# Fitting a nanobody to a DUF6973 protein

The surface this nanobody covers is largely helical, a patch of leucine, valine and methionine mixed with polar residues and adjoining loops. It belongs to a DUF6973 domain-containing protein from Flavobacteriaceae.

Target sequence: MSHPLFIVPTIRATKDCIRISADNYGRLHHENGPANAFRHALWNYLIAKRCFRIRHDKDSVLQWAEKITDWHEHAFPNTELAKTMDFHNNAVGRLVFRENPEKTESEIIELLKSMTLVSVKIDSNTKLASLKTQFIHILDQ

Starting nanobody: QLQLVESGGGLVQAGGSMRLSCAASRNTYLITTGWHRQAPGKQRELVAKIKGDRTDYADSVKGRFTISRDNTKNTVYLQMNSLKVEDTAVYYCAAWLELVNLSYWGQGTQVTVSS

Co-folded model of the target and the binder:
């Protein structure tokens, strides 16, 4: 996998993810609520989608998205529950790309907004295995 | 979680009209929402759906039924006119996300059309 070829699309995806999240949810995407789940899923999706336009290999672009977003999540101090939330929603975004690689970004952004509305509130006792296609959050908004 | 509660069912004479309501706990404008029905001994079938401003209907109800939405009340309606005995069924409100295989269902409301 070529890191130089993926760097620019990853930076652009990250900037666009922040802009789209703020446009739809204001400052709420910074809290541990459903809007944050939207941002994390969108981030992974956009990285994968835009790198997919360069290298048409789902596994390569998903592995890259996972590496970048996992690295980011490890770099910031957070509660264990918030880390669990973020890793989970990152994985949901990657699953959405894996199952829908040819859908447009606009179509998927519409889907992710719908998923935000039905995000599942969790606590430390919540079993996540049955939620792998759903957003999760800690705080209602 | 998204919760859906139907109301408005009951007994009506053929040729009559009835309106069903589906109250949602959240705004469902962005989620495909609508009505299914299940008559005794039959498979559940889609009747009408709405997402955003787009609507769609089963052929058997086109021209007789109208789905609509009031976003200020988080409520989706099914206006049923020119009712027929074959419209007798339990009507279910549902909201669903096909791309991720998620659905939410109400408890159902009985509609009985007498001749």
């Amino acid at each position: 996998m070529s890191h130089p070829l993926f760097i620019v699309p990853t930076i652009r995806a990250t900037k666009d993810c922040i802009r789209i999240s703020a446009d739809n949810y204001g400052r709420l995407h910074h809290e541990n609520g459903p809007a944050n789940a939207f941002r994390h899923a969108l981030w992974n999706y956009l990285i994968a989608k835009r790198c997919f336009r360069i290298r048409h290999d789902k596994d390569s672009v998903l592995q890259w998205a996972e590496k970048i977003t996992d690295w980011h999540e490890h770099a910031f101090p957070n509660t264990e529950l918030a880390k669990t939330m973020d890793f989970h929603n990152n994985a949901v975004g990657r699953l959405v790309f894996r199952e829908n690689p040819e859908k447009t970004e606009s179509e998927i952004i519409e889907l992710l907004k719908s998923m935000t509305l039905v995000s599942v509130k969790i606590d430390s006792n919540t079993k996540l295995a049955s939620l792998k296609t759903q957003f999760i959050h800690i705080l209602d908004q | 979680q998204l919760q859906l509660v139907e109301s408005g069912g009951g007994l009506v004479q053929a040729g009559g009209s009835m309106r069903l309501s589906c109250a949602a706990s959240r705004n469902t404008y962005l989620i495909t929402t609508g009505w299914h029905r299940q008559a005794p001994g039959k498979q559940r079938e889609l009747v009408a759906k709405i997402k955003g401003d787009r609507t769609d209907y089963a052929d058997s109800v086109k021209g007789r039924f109208t789905i609509s939405r009031d976003n200020t009340k988080n409520t989706v309606y099914l206006q049923m006119n020119s009712l027929k005995v074959e419209d007798t069924a339990v009507y279910y409100c549902a909201a669903w996300l096909e791309l991720v295989n998620l659905s939410y269902w109400g408890q159902g409301t009985q509609v009985t059309v007498s001749s």

Numbering is sequential along each chain, not by an antibody scheme. Each candidate is built on and compared with the parent, the best design so far. All structures and mutation effects come from computer prediction, not measurement.

## 1. Positions 27 and 30

What comes of histidine in place of Asn27 and tyrosine in place of Leu30, both in CDR1?

Prediction: Predicted affinity falls sharply, and the starting design stays the parent. Its Asn27 grazes target Leu117, while its Leu30 rests against target Lys113 and Leu117 and makes a backbone hydrogen bond to target Ser114. The candidate cannot be placed reliably, and neither mutation can be blamed alone.

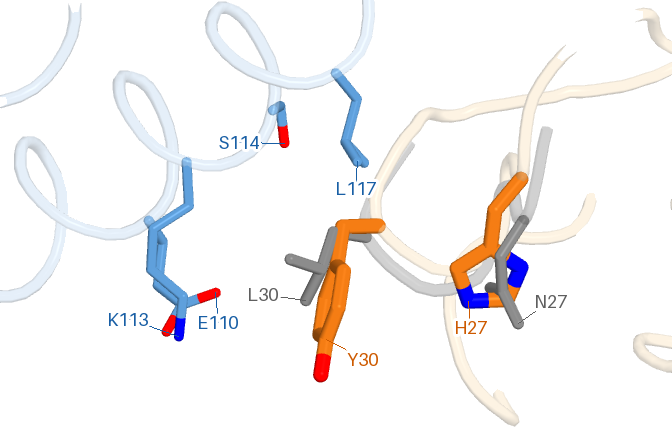
His27 and Tyr30 (orange) replace Asn27 and Leu30 (gray) near target Glu110, Lys113, Ser114 and Leu117 (blue). Dashes in these pictures mark polar contacts in a single prediction; a bond that most other predictions lack is treated as absent in the text.

## 2. Position 100

How does histidine in place of Val100, in CDR3, fare?

Prediction: It is predicted to bind far worse and is dropped. Valine lies against target Met115, whereas histidine leaves the complex uncertain. A polar ring probably suits this greasy spot poorly.

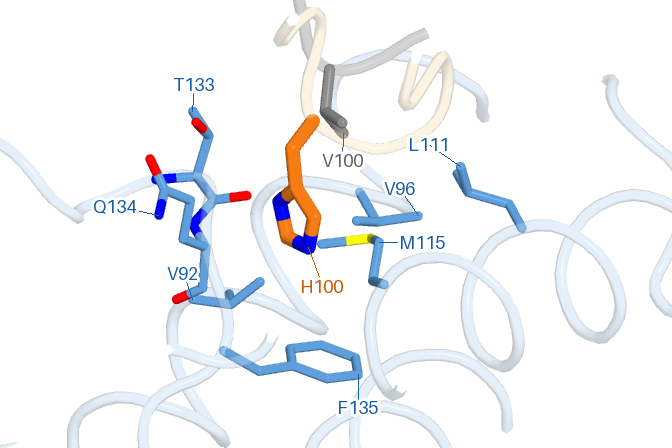
Histidine in place of Val100, overlaid on the parent's pose, with target Val92, Val96, Leu111, Met115, Thr133, Gln134 and Phe135.

## 3. Position 31

What about tyrosine in place of Ile31, in CDR1?

Prediction: This is predicted to weaken binding greatly, so the parent stands. Isoleucine skims target Ser114, Leu117 and Val118. With tyrosine no dependable arrangement emerges, perhaps because the rigid ring does not fit.

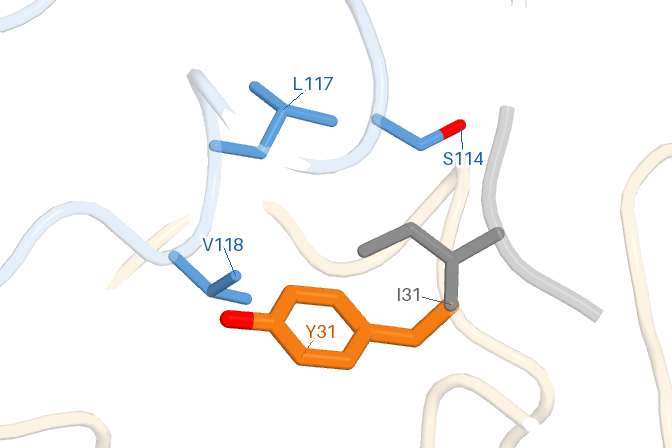
Tyrosine in place of Ile31, with target Ser114, Leu117 and Val118.

## 4. Positions 29 and 30

What happens with asparagine in place of Tyr29 and glycine in place of Leu30?

Prediction: Predicted affinity rises, making this the parent. Tyr29 has no stable contact, while Asn29 brushes target Leu117. Gly30 gives up leucine's packing but keeps the backbone hydrogen bond to target Ser114, and binder Leu99 now meets target Asn100. Smaller side chains may let CDR1 settle more easily against the helix, though this candidate does not separate the two mutations.

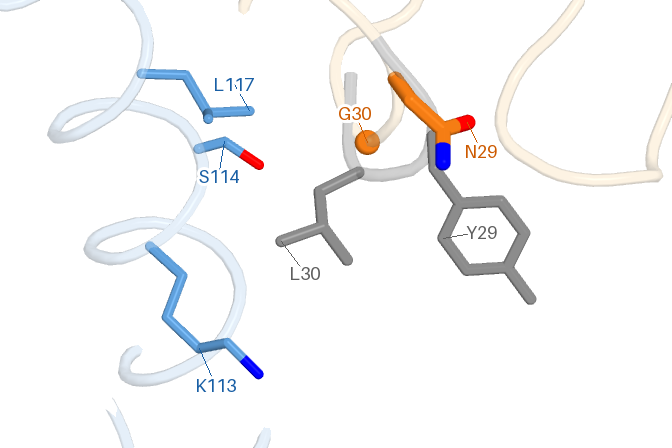
Asn29 and Gly30 replace Tyr29 and Leu30 near target Lys113, Ser114 and Leu117.

## 5. Position 32

Does tyrosine in place of Thr32, in CDR1, change anything?

Prediction: Predicted affinity is lower, and threonine stays. Neither residue holds a contact with the target, yet binder Leu2 loses its packing against target Val118, as does binder Leu99 against target Asn100. The added bulk may act indirectly by shifting nearby loops.

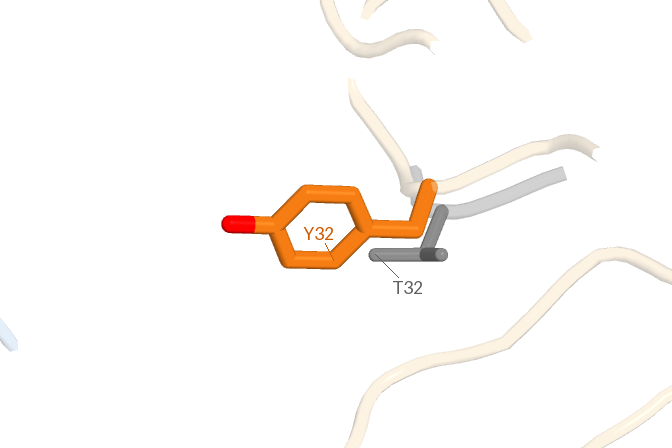
Tyrosine in place of Thr32, with no target residue near enough to show.

## 6. Position 31

What does methionine in place of Ile31 do?

Prediction: It is predicted to strengthen binding greatly and is carried forward. In this parent, isoleucine presses against target Ser114 and Leu117, whereas methionine only grazes target Ser114 and Val118. The backbone hydrogen bond to target Ser114 passes from binder Gly30 to Asn29, and binder Val100 loses its packing with target Met115. These contacts hardly explain so large a gain, though a flexible, unbranched side chain may let the loop relax.

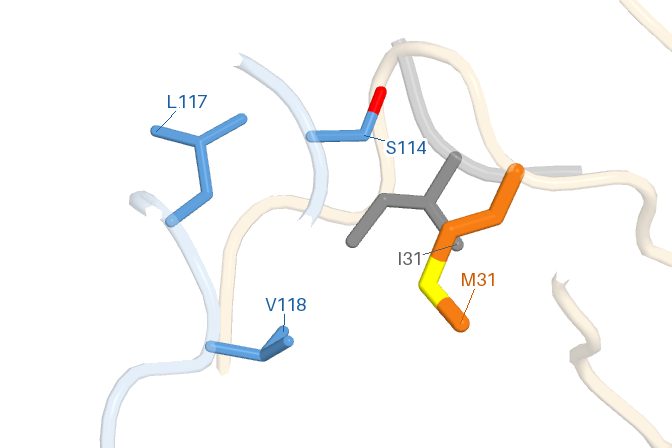
Methionine in place of Ile31, with target Ser114, Leu117 and Val118.

## 7. Positions 52 and 100

How do tyrosine in place of Gly52, in CDR2, and isoleucine in place of Val100 fare together?

Prediction: The candidate is predicted to bind better and becomes the parent. Tyr52 just reaches target Glu110, where glycine has no lasting contact. Val100 only skims target Val96, Asn100, Leu111 and Thr133, but Ile100 nestles against target Val96 and Met115. Its extra carbon plausibly fills hydrophobic space, although either mutation could supply the gain.

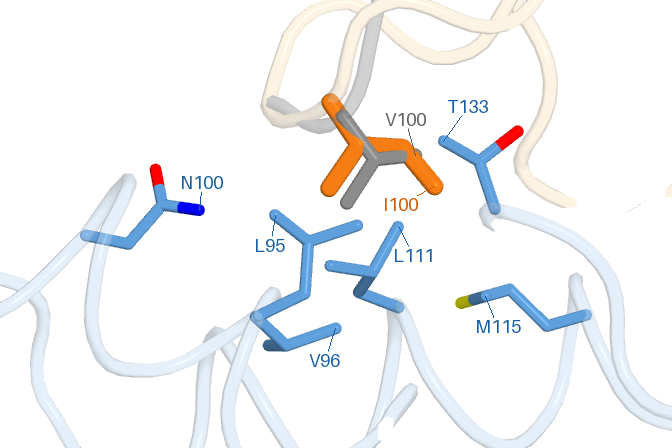
Isoleucine in place of Val100, with target Leu95, Val96, Asn100, Leu111, Met115 and Thr133.

## 8. Positions 30 and 52

What follows from alanine in place of Gly30 and arginine in place of Tyr52?

Prediction: Predicted affinity falls steeply, and neither is kept. Ala30 brushes target Ser114 as glycine does, and Arg52 turns a light touch on target Glu110 into a salt bridge. However, binder Gln1 and Asn27 lose their packing against target Val120 and Leu117, respectively, and Asn29 loses its hydrogen bond to target Ser114. The new charge pair apparently cannot offset a disturbed CDR1.

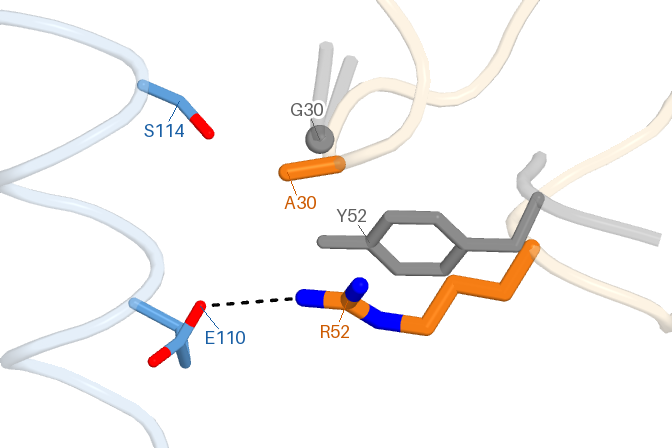
Ala30 and Arg52 replace Gly30 and Tyr52 near target Glu110 and Ser114.

## 9. Position 30

What is the effect of leucine in place of Gly30?

Prediction: Restoring the starting residue is predicted to weaken binding severely, so glycine remains. Gly30 lightly touches target Ser114, while the leucine version has no trustworthy placement. The loop as it now stands may need glycine's small size or backbone freedom.

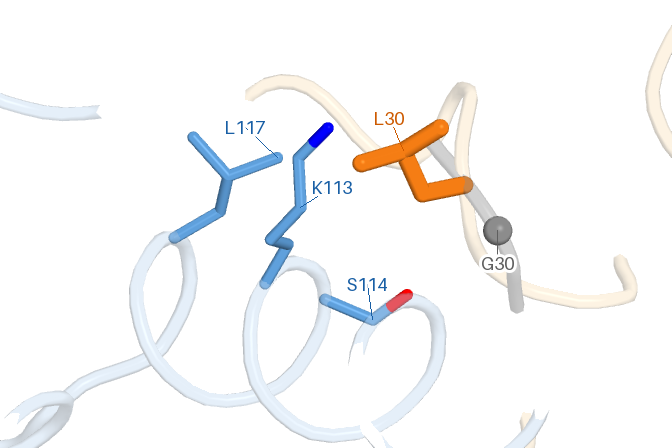
Leucine in place of Gly30, with target Lys113, Ser114 and Leu117.

## 10. Position 27

How does the design respond to tyrosine in place of Asn27?

Prediction: It is predicted to bind much worse, and the parent is unchanged. Asparagine sits against target Leu117, which tyrosine scarcely reaches despite its size. The ring may be unable to occupy the same niche.

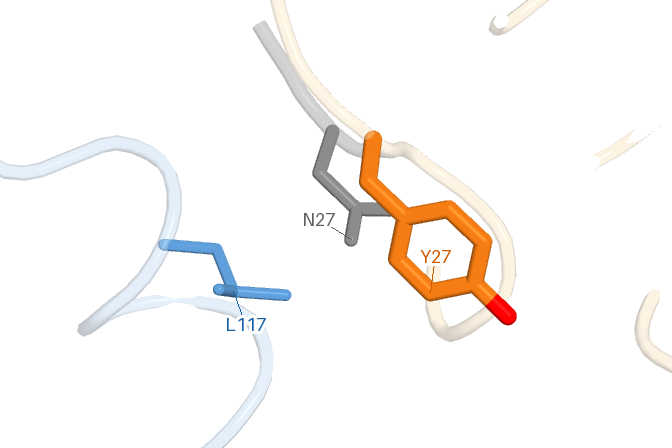
Tyrosine in place of Asn27, with target Leu117.

## 11. Position 102

What about phenylalanine in place of Leu102, in CDR3?

Prediction: Predicted affinity falls, so leucine is retained. Both residues lean on target Gln134, and the ring adds target Val118. Binder Ile100 gains target Leu95 and Thr133, and binder Asn101 forms a backbone hydrogen bond to that threonine. Yet Ile100 loses its packing with target Met115, as does binder Leu2 with target Val118. The lost contacts may matter more than the new ones.

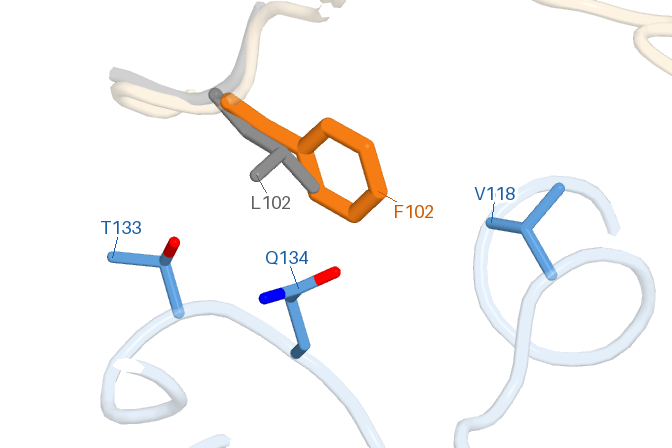
Phenylalanine in place of Leu102, with target Val118, Thr133 and Gln134.

## 12. Position 27

What comes of isoleucine in place of Asn27?

Prediction: Predicted affinity is far lower, and asparagine stays. Isoleucine loses touch with target Leu117, which binder Arg26 and Thr28 contact instead. Binder Leu2 loses its packing with target Val118, and Asn29 its hydrogen bond to target Ser114. As tyrosine also fares poorly here, compact, polar asparagine may help shape the loop.

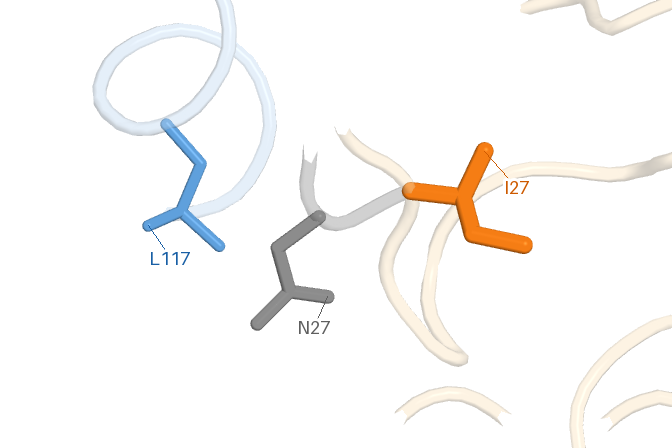
Isoleucine in place of Asn27, with target Leu117.

## 13. Position 104

What does aspartate in place of Tyr104, in CDR3, do?

Prediction: It is predicted to weaken binding drastically and is discarded. Tyrosine forms a hydrogen bond with target Gln134, while aspartate leaves the binding geometry unresolved. A short, charged side chain probably makes a poor substitute for a ring near target Val118.

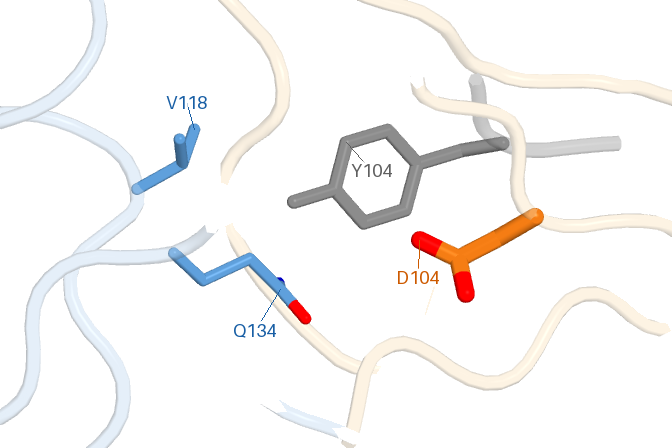
Aspartate in place of Tyr104, with target Val118 and Gln134.

## 14. Position 104

How does tryptophan in place of Tyr104 fare?

Prediction: Predicted affinity is higher, giving a new parent. Tyrosine's hydrogen bond gives way to packing against target Val118 and Gln134, and binder Gln1 now hydrogen-bonds to that glutamine. The broader ring seems to cover more surface without leaving the target's amide unpaired.

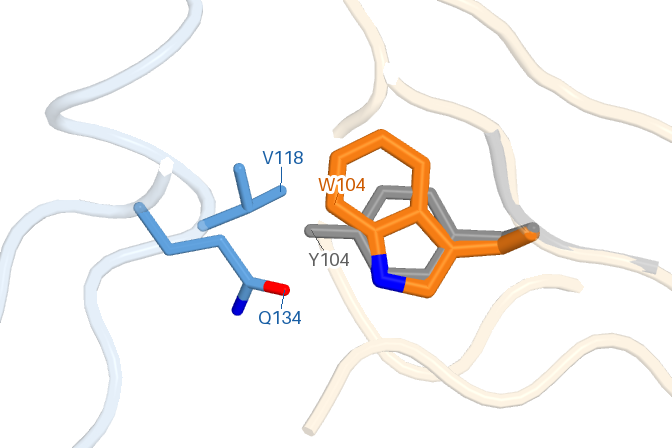
Tryptophan in place of Tyr104, with target Val118 and Gln134.

## 15. Positions 26 and 100

What happens with tyrosine in place of Arg26, in CDR1, and valine in place of Ile100?

Prediction: The candidate is predicted to bind far worse and is set aside. Arg26 lies against target Val118 and hydrogen-bonds to the backbone of target Ser119, whereas tyrosine merely skims target Leu117 and Val118. Val100 keeps target Met115 but trades target Val96 for Leu111. Binder Gln1 and Asn29 lose their hydrogen bonds, and Asn27 its packing. CDR1 appears unsettled, but each mutation's share is unknown.

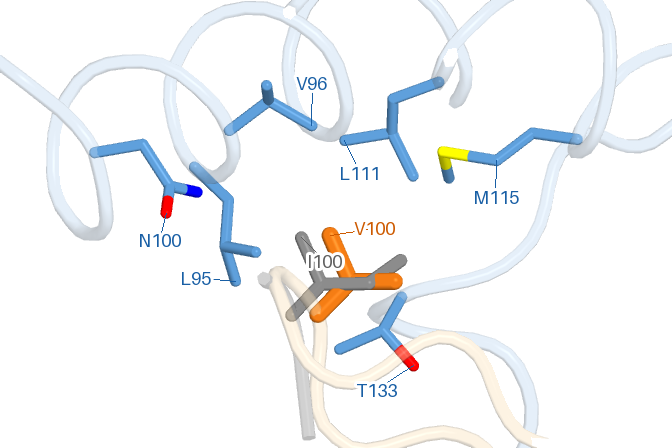
Valine in place of Ile100, with target Leu95, Val96, Asn100, Leu111, Met115 and Thr133.

## What does this target want from a binder?

The best design is candidate 14, which has a confidently modelled interface and is predicted to bind far better than the start. It carries the new residues Asn29, Gly30, Met31, Tyr52, Ile100 and Trp104.

Final nanobody: QLQLVESGGGLVQAGGSMRLSCAASRNTNGMTTGWHRQAPGKQRELVAKIKYDRTDYADSVKGRFTISRDNTKNTVYLQMNSLKVEDTAVYYCAAWLELINLSWWGQGTQVTVSS

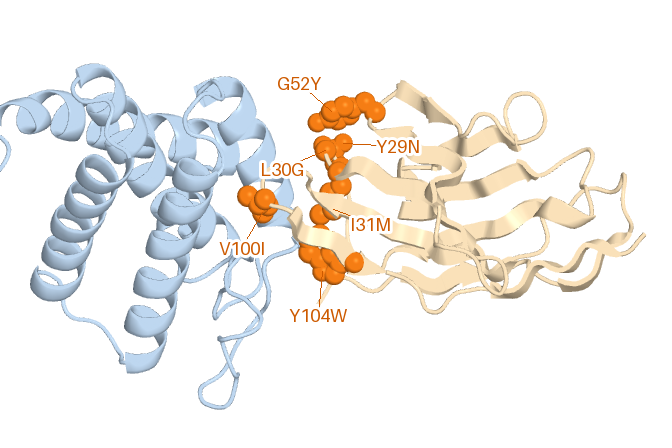
The final complex, with the target pale blue, the binder pale orange and side chains that differ from the start as orange spheres.

The predictions favor a hydrophobic CDR3. Its aliphatic side chains do much of the packing: Leu97 and Leu99 on target Leu111, Ile100 on target Val96 and Met115, and Leu102 on target Gln134. A broad aromatic ring at 104 joins binder Leu2, Arg26 and Met31 around target Val118.

In CDR1, they favor arginine at 26 reaching the backbone of target Ser119, compact asparagine at 27 beside target Leu117, glycine at 30 and flexible methionine at 31, with Asn29 making a backbone hydrogen bond to target Ser114. The cases for Arg26, Asn29, Tyr52 and Ile100 rest on paired mutations and are less certain.

The predictions disfavor tyrosine at binder positions 27, 31 and 32, isoleucine at 27, leucine at 30, histidine at 100, phenylalanine at 102 and aspartate at 104. They also weigh against adding a salt bridge or extra packing at the expense of existing contacts along the target helix from Ser114 to Val118.